# Side-chain recognition between a minibinder and a bacterial PTS EIIA protein

The target was a bacterial PTS EIIA type-2 domain-containing protein.

Target sequence: MILTQILNPSCIKVPLEGKDKESVITELVDLLNGAGLLLDREVVLEAILSREQTRSTGIGSGIAIPHGKCKGVKDLVMAIGIAAEPIDFQSIDGKPIKVVVLLASPQDRTGPHIQALARISRLMLDEKFKEKLADSNSPQEVYNYVSEKENE

Starting binder: QFFYEAIREALSVIRLIIRLLIEVASNSSRSSEDKRHKRRFLLHFIQMLFEELVEEFEYFRRKAREAIKHSQ

Predicted complex (target, then binder):
Amino acid sequence: MILTQILNPSCIKVPLEGKDKESVITELVDLLNGAGLLLDREVVLEAILSREQTRSTGIGSGIAIPHGKCKGVKDLVMAIGIAAEPIDFQSIDGKPIKVVVLLASPQDRTGPHIQALARISRLMLDEKFKEKLADSNSPQEVYNYVSEKENE
Amino acid sequence: QFFYEAIREALSVIRLIIRLLIEVASNSSRSSEDKRHKRRFLLHFIQMLFEELVEEFEYFRRKAREAIKHSQ
Repeated sequence: MILTQILNPSCIKVPLEGKDKESVITELVDLLNGAGLLLDREVVLEAILSREQTRSTGIGSGIAIPHGKCKGVKDLVMAIGIAAEPIDFQSIDGKPIKVVVLLASPQDRTGPHIQALARISRLMLDEKFKEKLADSNSPQEVYNYVSEKENE
Repeated sequence: QFFYEAIREALSVIRLIIRLLIEVASNSSRSSEDKRHKRRFLLHFIQMLFEELVEEFEYFRRKAREAIKHSQ
């Protein structure tokens, strides 16, 4: 049980207001910044957008995991957004996405970053779980589903 | 201390990649579309982890260069 130690409902947005890759990334970075979790919003945003340009984090099955490492955070932070309508994320499988999990990590620590990515990927193997997230109507519902799935 | 921690982190990433590759092998059955979908998803995720490992190696190289520079 790791994800719910770094996720709280104030960093979950349902639905996302953005309708494209850059706007949803910006929206979730701003959500983290509004929660007081960022040292430097611009540095975080640039790191994540730059990483996304290298290779889309839309890894398939309706999920995108935009992420970056930079000096703009003190500790690993996470935000989750559920799109109102499927978004073109230039996903590797060519399908639009509904669930965005955004991560920002300190430059000098890799372990927690990769562990969070691995945990997210394992949860997203469960198609019922993904459907519950995609159909969620509130941040609290998303948080509860993540918590329930991690405790299984 | 610096090199020991960097090596420990790299080994942790390598162990994770190996575990995921084993999971891909266990999903190599051609019995259902669900299993093929899961294999493709896992392979894309492994590719993403490999990219993170490369970036960690580059970061480690930069830290090692800084340490050498300060010892001169």

Every structure and ranking below was predicted by computation, and nothing was measured.

## Along the binder's second helix

The Y59K mutant ranked far higher than the starting design and became the incumbent, the design on which further swaps were made. In the binder's second helix, Tyr59 had rested against target Gln107. Lysine instead hydrogen-bonded to the backbone of target Gln107 and Arg109 and leaned on Thr110, although it came near the like-charged Lys69. The binder also shifted: its Phe2 reached target Gly111, Pro112 and Gln115, while its Val13 and Leu16 left target Ile114 and Ala118, and its Arg19 moved away from target Arg122. Both the backbone bonds and the new seating may have helped.

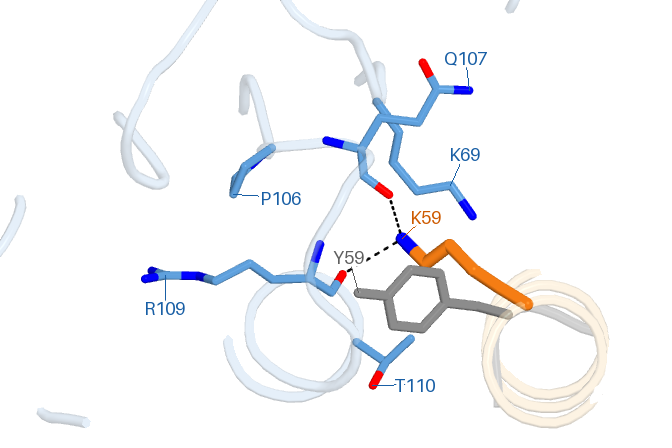
The Y59K swap, with the old binder laid onto the new pose, shows the old side chain in gray, the new in orange, and target Lys69, Pro106, Gln107, Arg109 and Thr110 in blue. The close-ups each come from a single predicted structure, whose polar contacts are dashed; the text counts only contacts that most of the models share.

H37D ranked level with the incumbent and was not kept. Near the start of the same helix, binder His37 had only grazed target Lys95, whereas aspartate formed a salt bridge with it. Binder Arg40, however, lost its hydrogen bond to the backbone of target Ile92, so one polar contact may simply have paid for another.

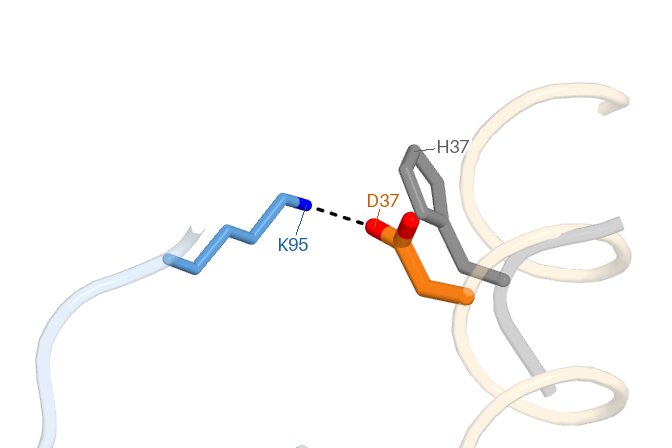
H37D is shown beside target Lys95.

With H44S, the design ranked far lower. Binder His44 had lain against target Ile59 and Ile92, and the serine mutant could not be placed reliably on the target. Serine was probably too small to cover these nonpolar loop residues as the ring had.

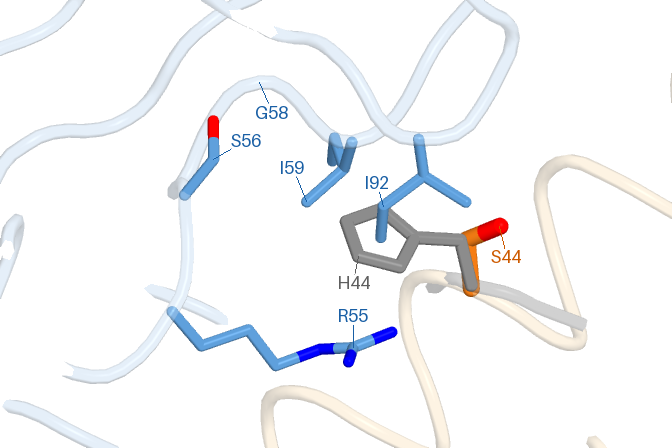
H44S is shown with target Arg55, Ile59 and Ile92.

## The first helix and the polar center

A6E, in the first helix, ranked lower than the incumbent. Binder Ala6 had touched target Gly111, and glutamate kept that contact while extending to Gln115. Binder Phe2 lost its hold on target Gly111, Pro112 and Gln115, which suggested that the longer side chain had crowded out the ring.

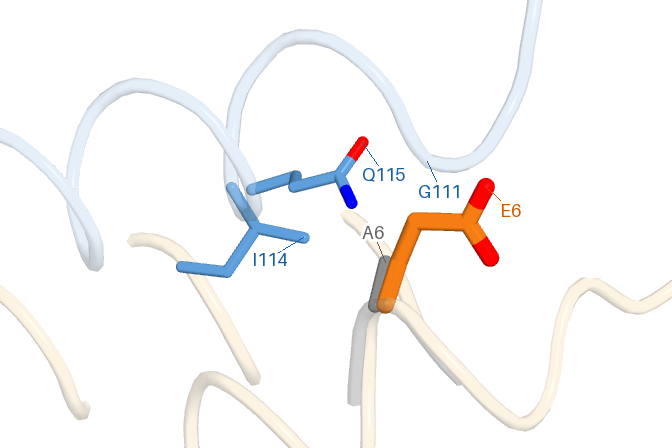
A6E is shown with target Gly111, Ile114 and Gln115.

The E52N mutant ranked far lower. From the second helix, binder Glu52 had formed salt bridges with target Arg51 and Lys69, hydrogen-bonded to His67 and His113, and pressed against His67 and Leu117. With asparagine, no dependable binding arrangement emerged. A shorter, neutral side chain presumably lacked the reach and charge that this basic cluster favored.

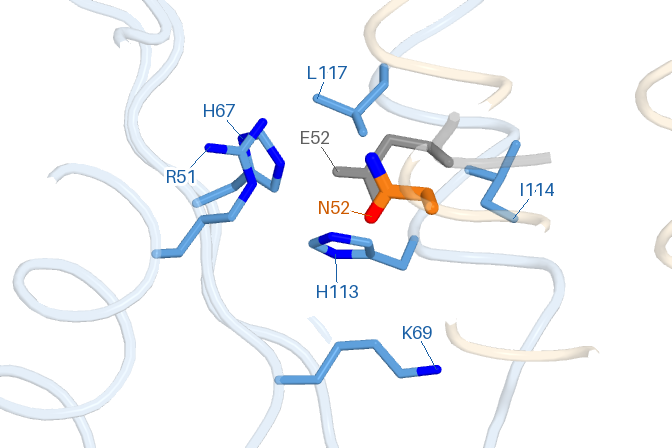
E52N is shown among target Arg51, His67, Lys69, His113 and Leu117.

## The target helix from Pro112 to Leu125

I17M ranked higher and joined Y59K in the incumbent. At this first-helix position, both isoleucine and methionine contacted target Leu125. Elsewhere, binder Leu49 left target Ser121, and binder Glu52 lost its salt bridge to target Lys69. The flexible, unbranched methionine may have fitted more comfortably, but the contacts did not explain the gain.

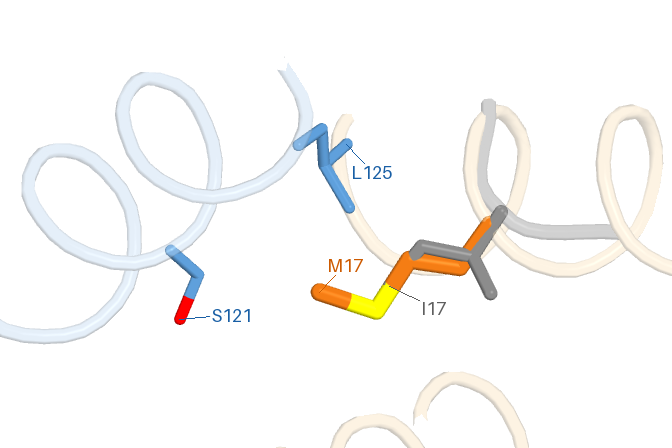
I17M is shown with target Ser121 and Leu125.

The double swap L42F/L49I ranked far lower. In the second helix, binder Leu42 had only brushed target Leu125, while binder Leu49 had nestled against target Ile114, Leu117 and Ala118. The mutant's position on the target was too uncertain to assign contacts. Both swaps preserved hydrophobicity, so shape was the likelier problem, whether the added bulk at 42 or the altered branching at 49.

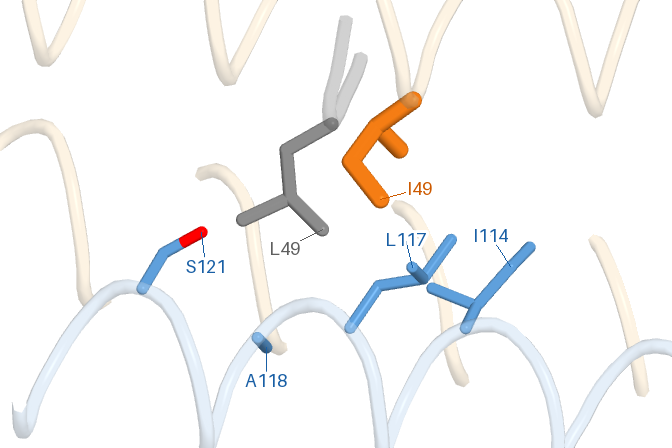
L49I is shown with target Ile114, Leu117, Ala118 and Ser121.

## Around the target's Thr110 loop

A10I/K59S ranked far lower than the incumbent. Binder Ala10 had contacted target Ile114, and binder Lys59 had held the target loop from Gln107 to Thr110. Neither replacement kept a consistent contact. The binder shifted, detaching its Phe2 and bringing its Val13, Leu20 and Phe41 against target Ile114, Arg122 and Met124, respectively. Crowding at position 10 or lost reach at 59 could have been responsible.

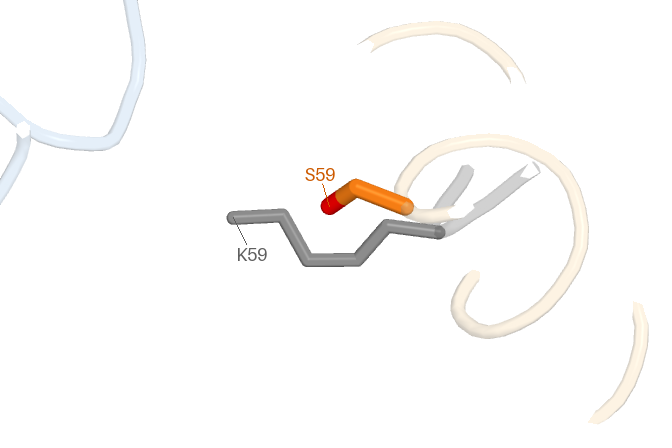
K59S is shown with the old binder laid onto the new pose and no target residue near enough to draw.

For I7P/F60L, the ranking was far lower. Binder position 7 skimmed target Ile114 before and after, and binder Leu60 met target Thr110 more fully than phenylalanine had. These contacts did not account for the drop. Proline, which lacks a backbone amide hydrogen, may have disrupted the first helix, but it was not tested alone.

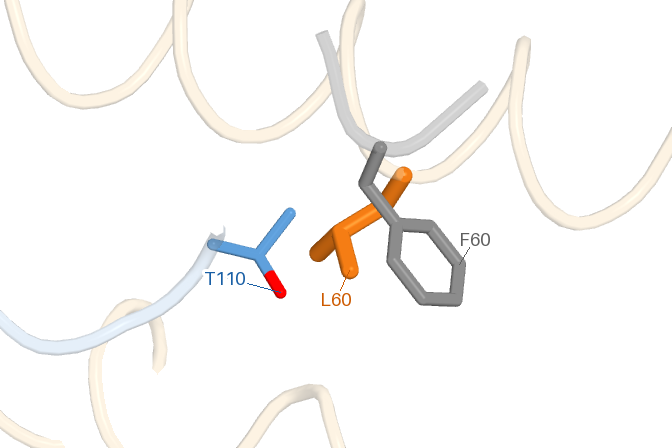
F60L is shown beside target Thr110.

F2I/E51R left the ranking essentially unchanged, and the incumbent stayed. Isoleucine gave up the contacts of binder Phe2 with target Gly111, Pro112 and Gln115, though binder Ala6 picked up the last of these. At binder position 51, a salt bridge to target Arg55 became a close approach of positive charges. Both changes looked unfavorable, and the contacts left their tolerance unexplained.

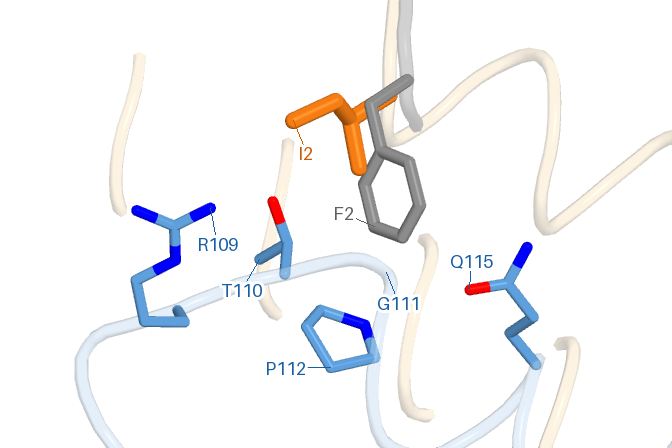
F2I is shown with target Gly111, Pro112 and Gln115.

A6E, now made on the incumbent carrying Met17, ranked far lower. As before, glutamate added target Gln115 to alanine's contact with Gly111, and binder Phe2 lost its site. Since F2I/E51R had shed the same Phe2 contacts without apparent cost, the size or charge of glutamate itself may have mattered more.

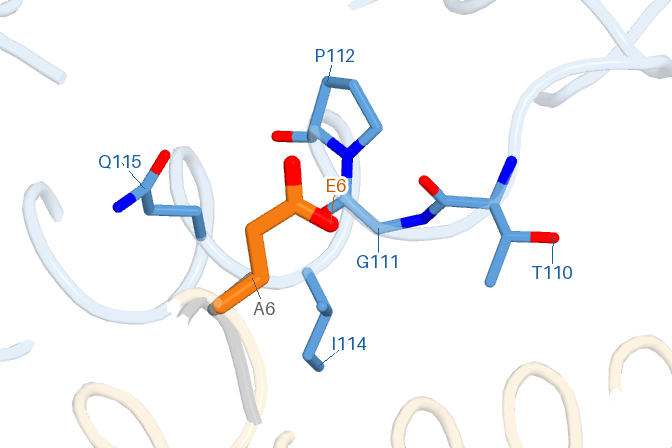
A6E is shown with target Thr110, Gly111, Pro112, Ile114 and Gln115.

The L16H/K59E mutant ranked higher, and both swaps passed into the incumbent. Binder Leu16 had rested on target Leu125, which histidine scarcely reached. Binder Glu59 stayed against target Thr110 but gave up lysine's backbone hydrogen bonds, along with its like-charge encounter with target Lys69. Binder Lys63 now bonded to the backbone of target Gln107, and binder Glu56 settled against target Thr110. Meanwhile, binder Glu52 lost its hydrogen bond to target His113, and binder Glu55 its salt bridge to target Lys69. Relieving repulsion while another lysine held the loop was a plausible benefit, although neither swap could be credited alone.

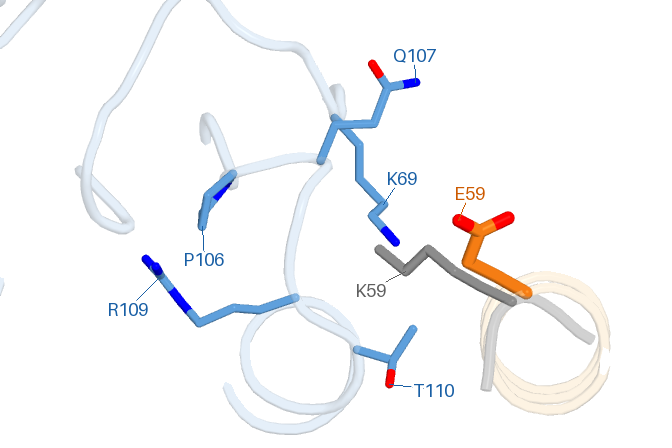
K59E is shown with target Lys69, Gln107, Arg109 and Thr110.

## Charged contacts and the Leu125 edge

K38Q ranked about even with the incumbent and was not adopted. Binder Lys38, early in the second helix, had formed a salt bridge with target Glu127, whereas glutamine found no lasting partner. The bridge apparently contributed little, as is common when water competes for an ion pair.

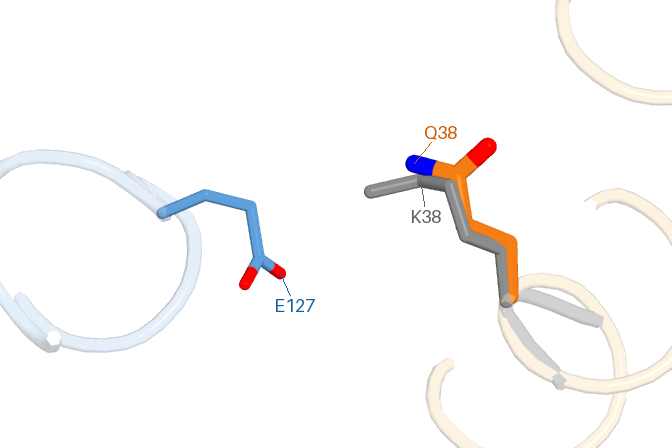
K38Q is shown beside target Glu127.

The pair F2M/E56Q ranked far lower. Methionine kept none of binder Phe2's contacts. Binder Glu56 had paired with target Lys69, hydrogen-bonded to the Gly111 backbone and touched Thr110 and Ile114, of which glutamine retained only Ile114. Binder Leu49 and Phe60 also left target Ala118 and Thr110, and binder Lys63 traded its bond to target Gln107 for contact with Asp108. Given the earlier tolerance at position 2, the missing carboxylate was the likelier cause, though it was not isolated.

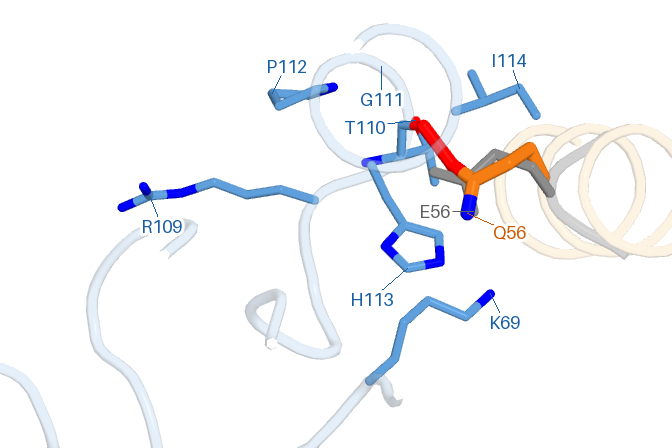
E56Q is shown with target Lys69, Thr110, Gly111 and Ile114.

M17Y placed the design far lower. Like binder Met17, tyrosine contacted target Leu125, and it also leaned on Ser121 and hydrogen-bonded to its backbone. Binder Lys63 gained contact with target Asp108, but binder Phe45 lost target Met124 and Leu125, and binder Leu49 lost target Ala118. The rigid ring may have wedged apart a hydrophobic patch worth more than the new bond.

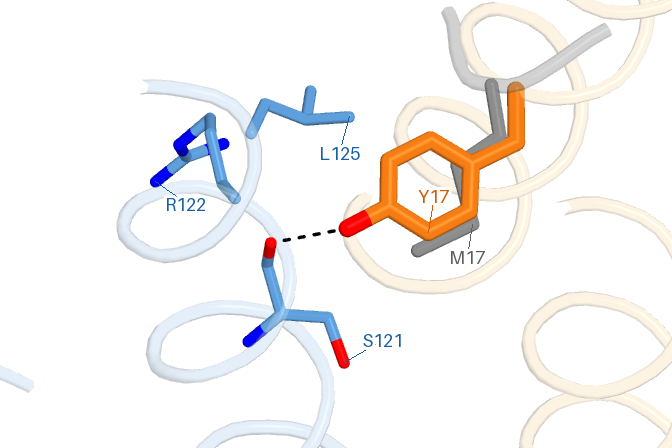
M17Y is shown with target Ser121, Arg122 and Leu125.

H37D/E56A ranked far lower than the incumbent. At binder position 37, a hydrogen bond to target Lys95 became a salt bridge, while alanine at 56 kept only target Thr110 among glutamate's partners. Binder Glu51, Glu52 and Glu55 gained polar contacts with target Arg51, His113 and Lys69, but binder Phe3, Phe45 and Leu49 lost target Thr110, Leu125 and Ala118. H37D alone had been neutral on an earlier incumbent, so the evidence pointed toward the loss of Glu56.

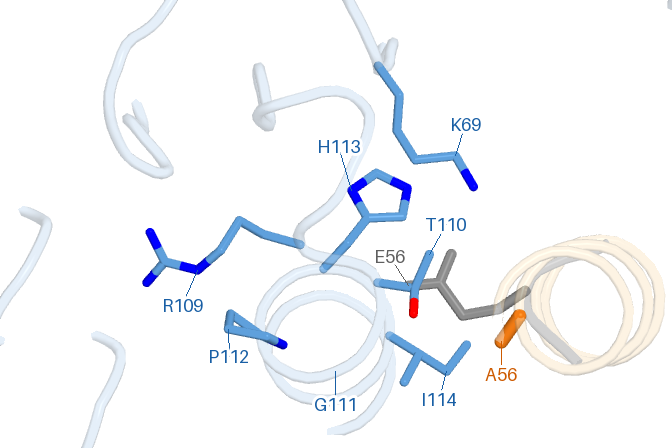
E56A is shown with target Lys69, Thr110, Gly111 and Ile114.

## The interface as a whole

The best design overall carried L16H/I17M/Y59E relative to the starting binder and ranked far higher than it, with a confidently predicted interface.

Final binder: QFFYEAIREALSVIRHMIRLLIEVASNSSRSSEDKRHKRRFLLHFIQMLFEELVEEFEEFRRKAREAIKHSQ

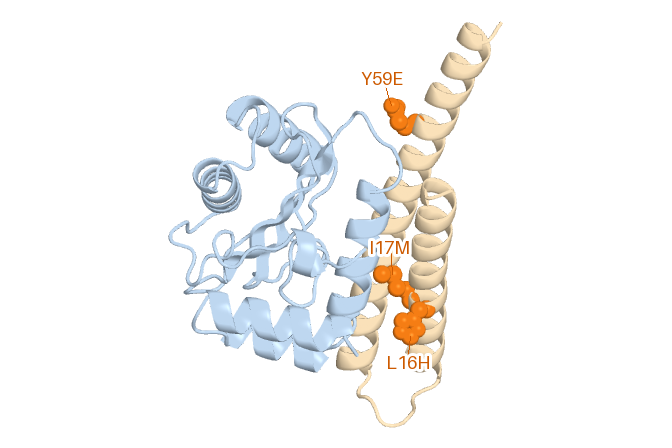
The final complex shows the target in pale blue, the binder in pale orange, and the side chains changed by L16H/I17M/Y59E as orange spheres.

The predictions favored long acidic side chains at the center of the binder's second helix: Glu52 facing target Arg51 and His67, and probably Glu56 facing target Lys69 and the Gly111 backbone. They favored a ring over serine at binder position 44, against target Ile92, and methionine over isoleucine or tyrosine at binder position 17, against target Leu125. Binder Phe41, Phe45, Met48 and Leu49 supplied the nonpolar surface between target Ile59 and the helix bearing Leu117 and Ala118. At binder position 59, lysine outranked tyrosine, and glutamate did better still alongside L16H, with binder Lys63 holding the target loop's backbone.

Peripheral salt bridges at binder positions 37 and 38 made little predicted difference, and positions 2 and 51 tolerated a joint swap. The predictions disfavored glutamate at position 6, a bulky ring at 17, and every mutant that removed the charge at 52 or 56. They also disfavored L42F/L49I, A10I/K59S and I7P/F60L, which suggested caution in reshaping close hydrophobic contacts or putting proline into a helix.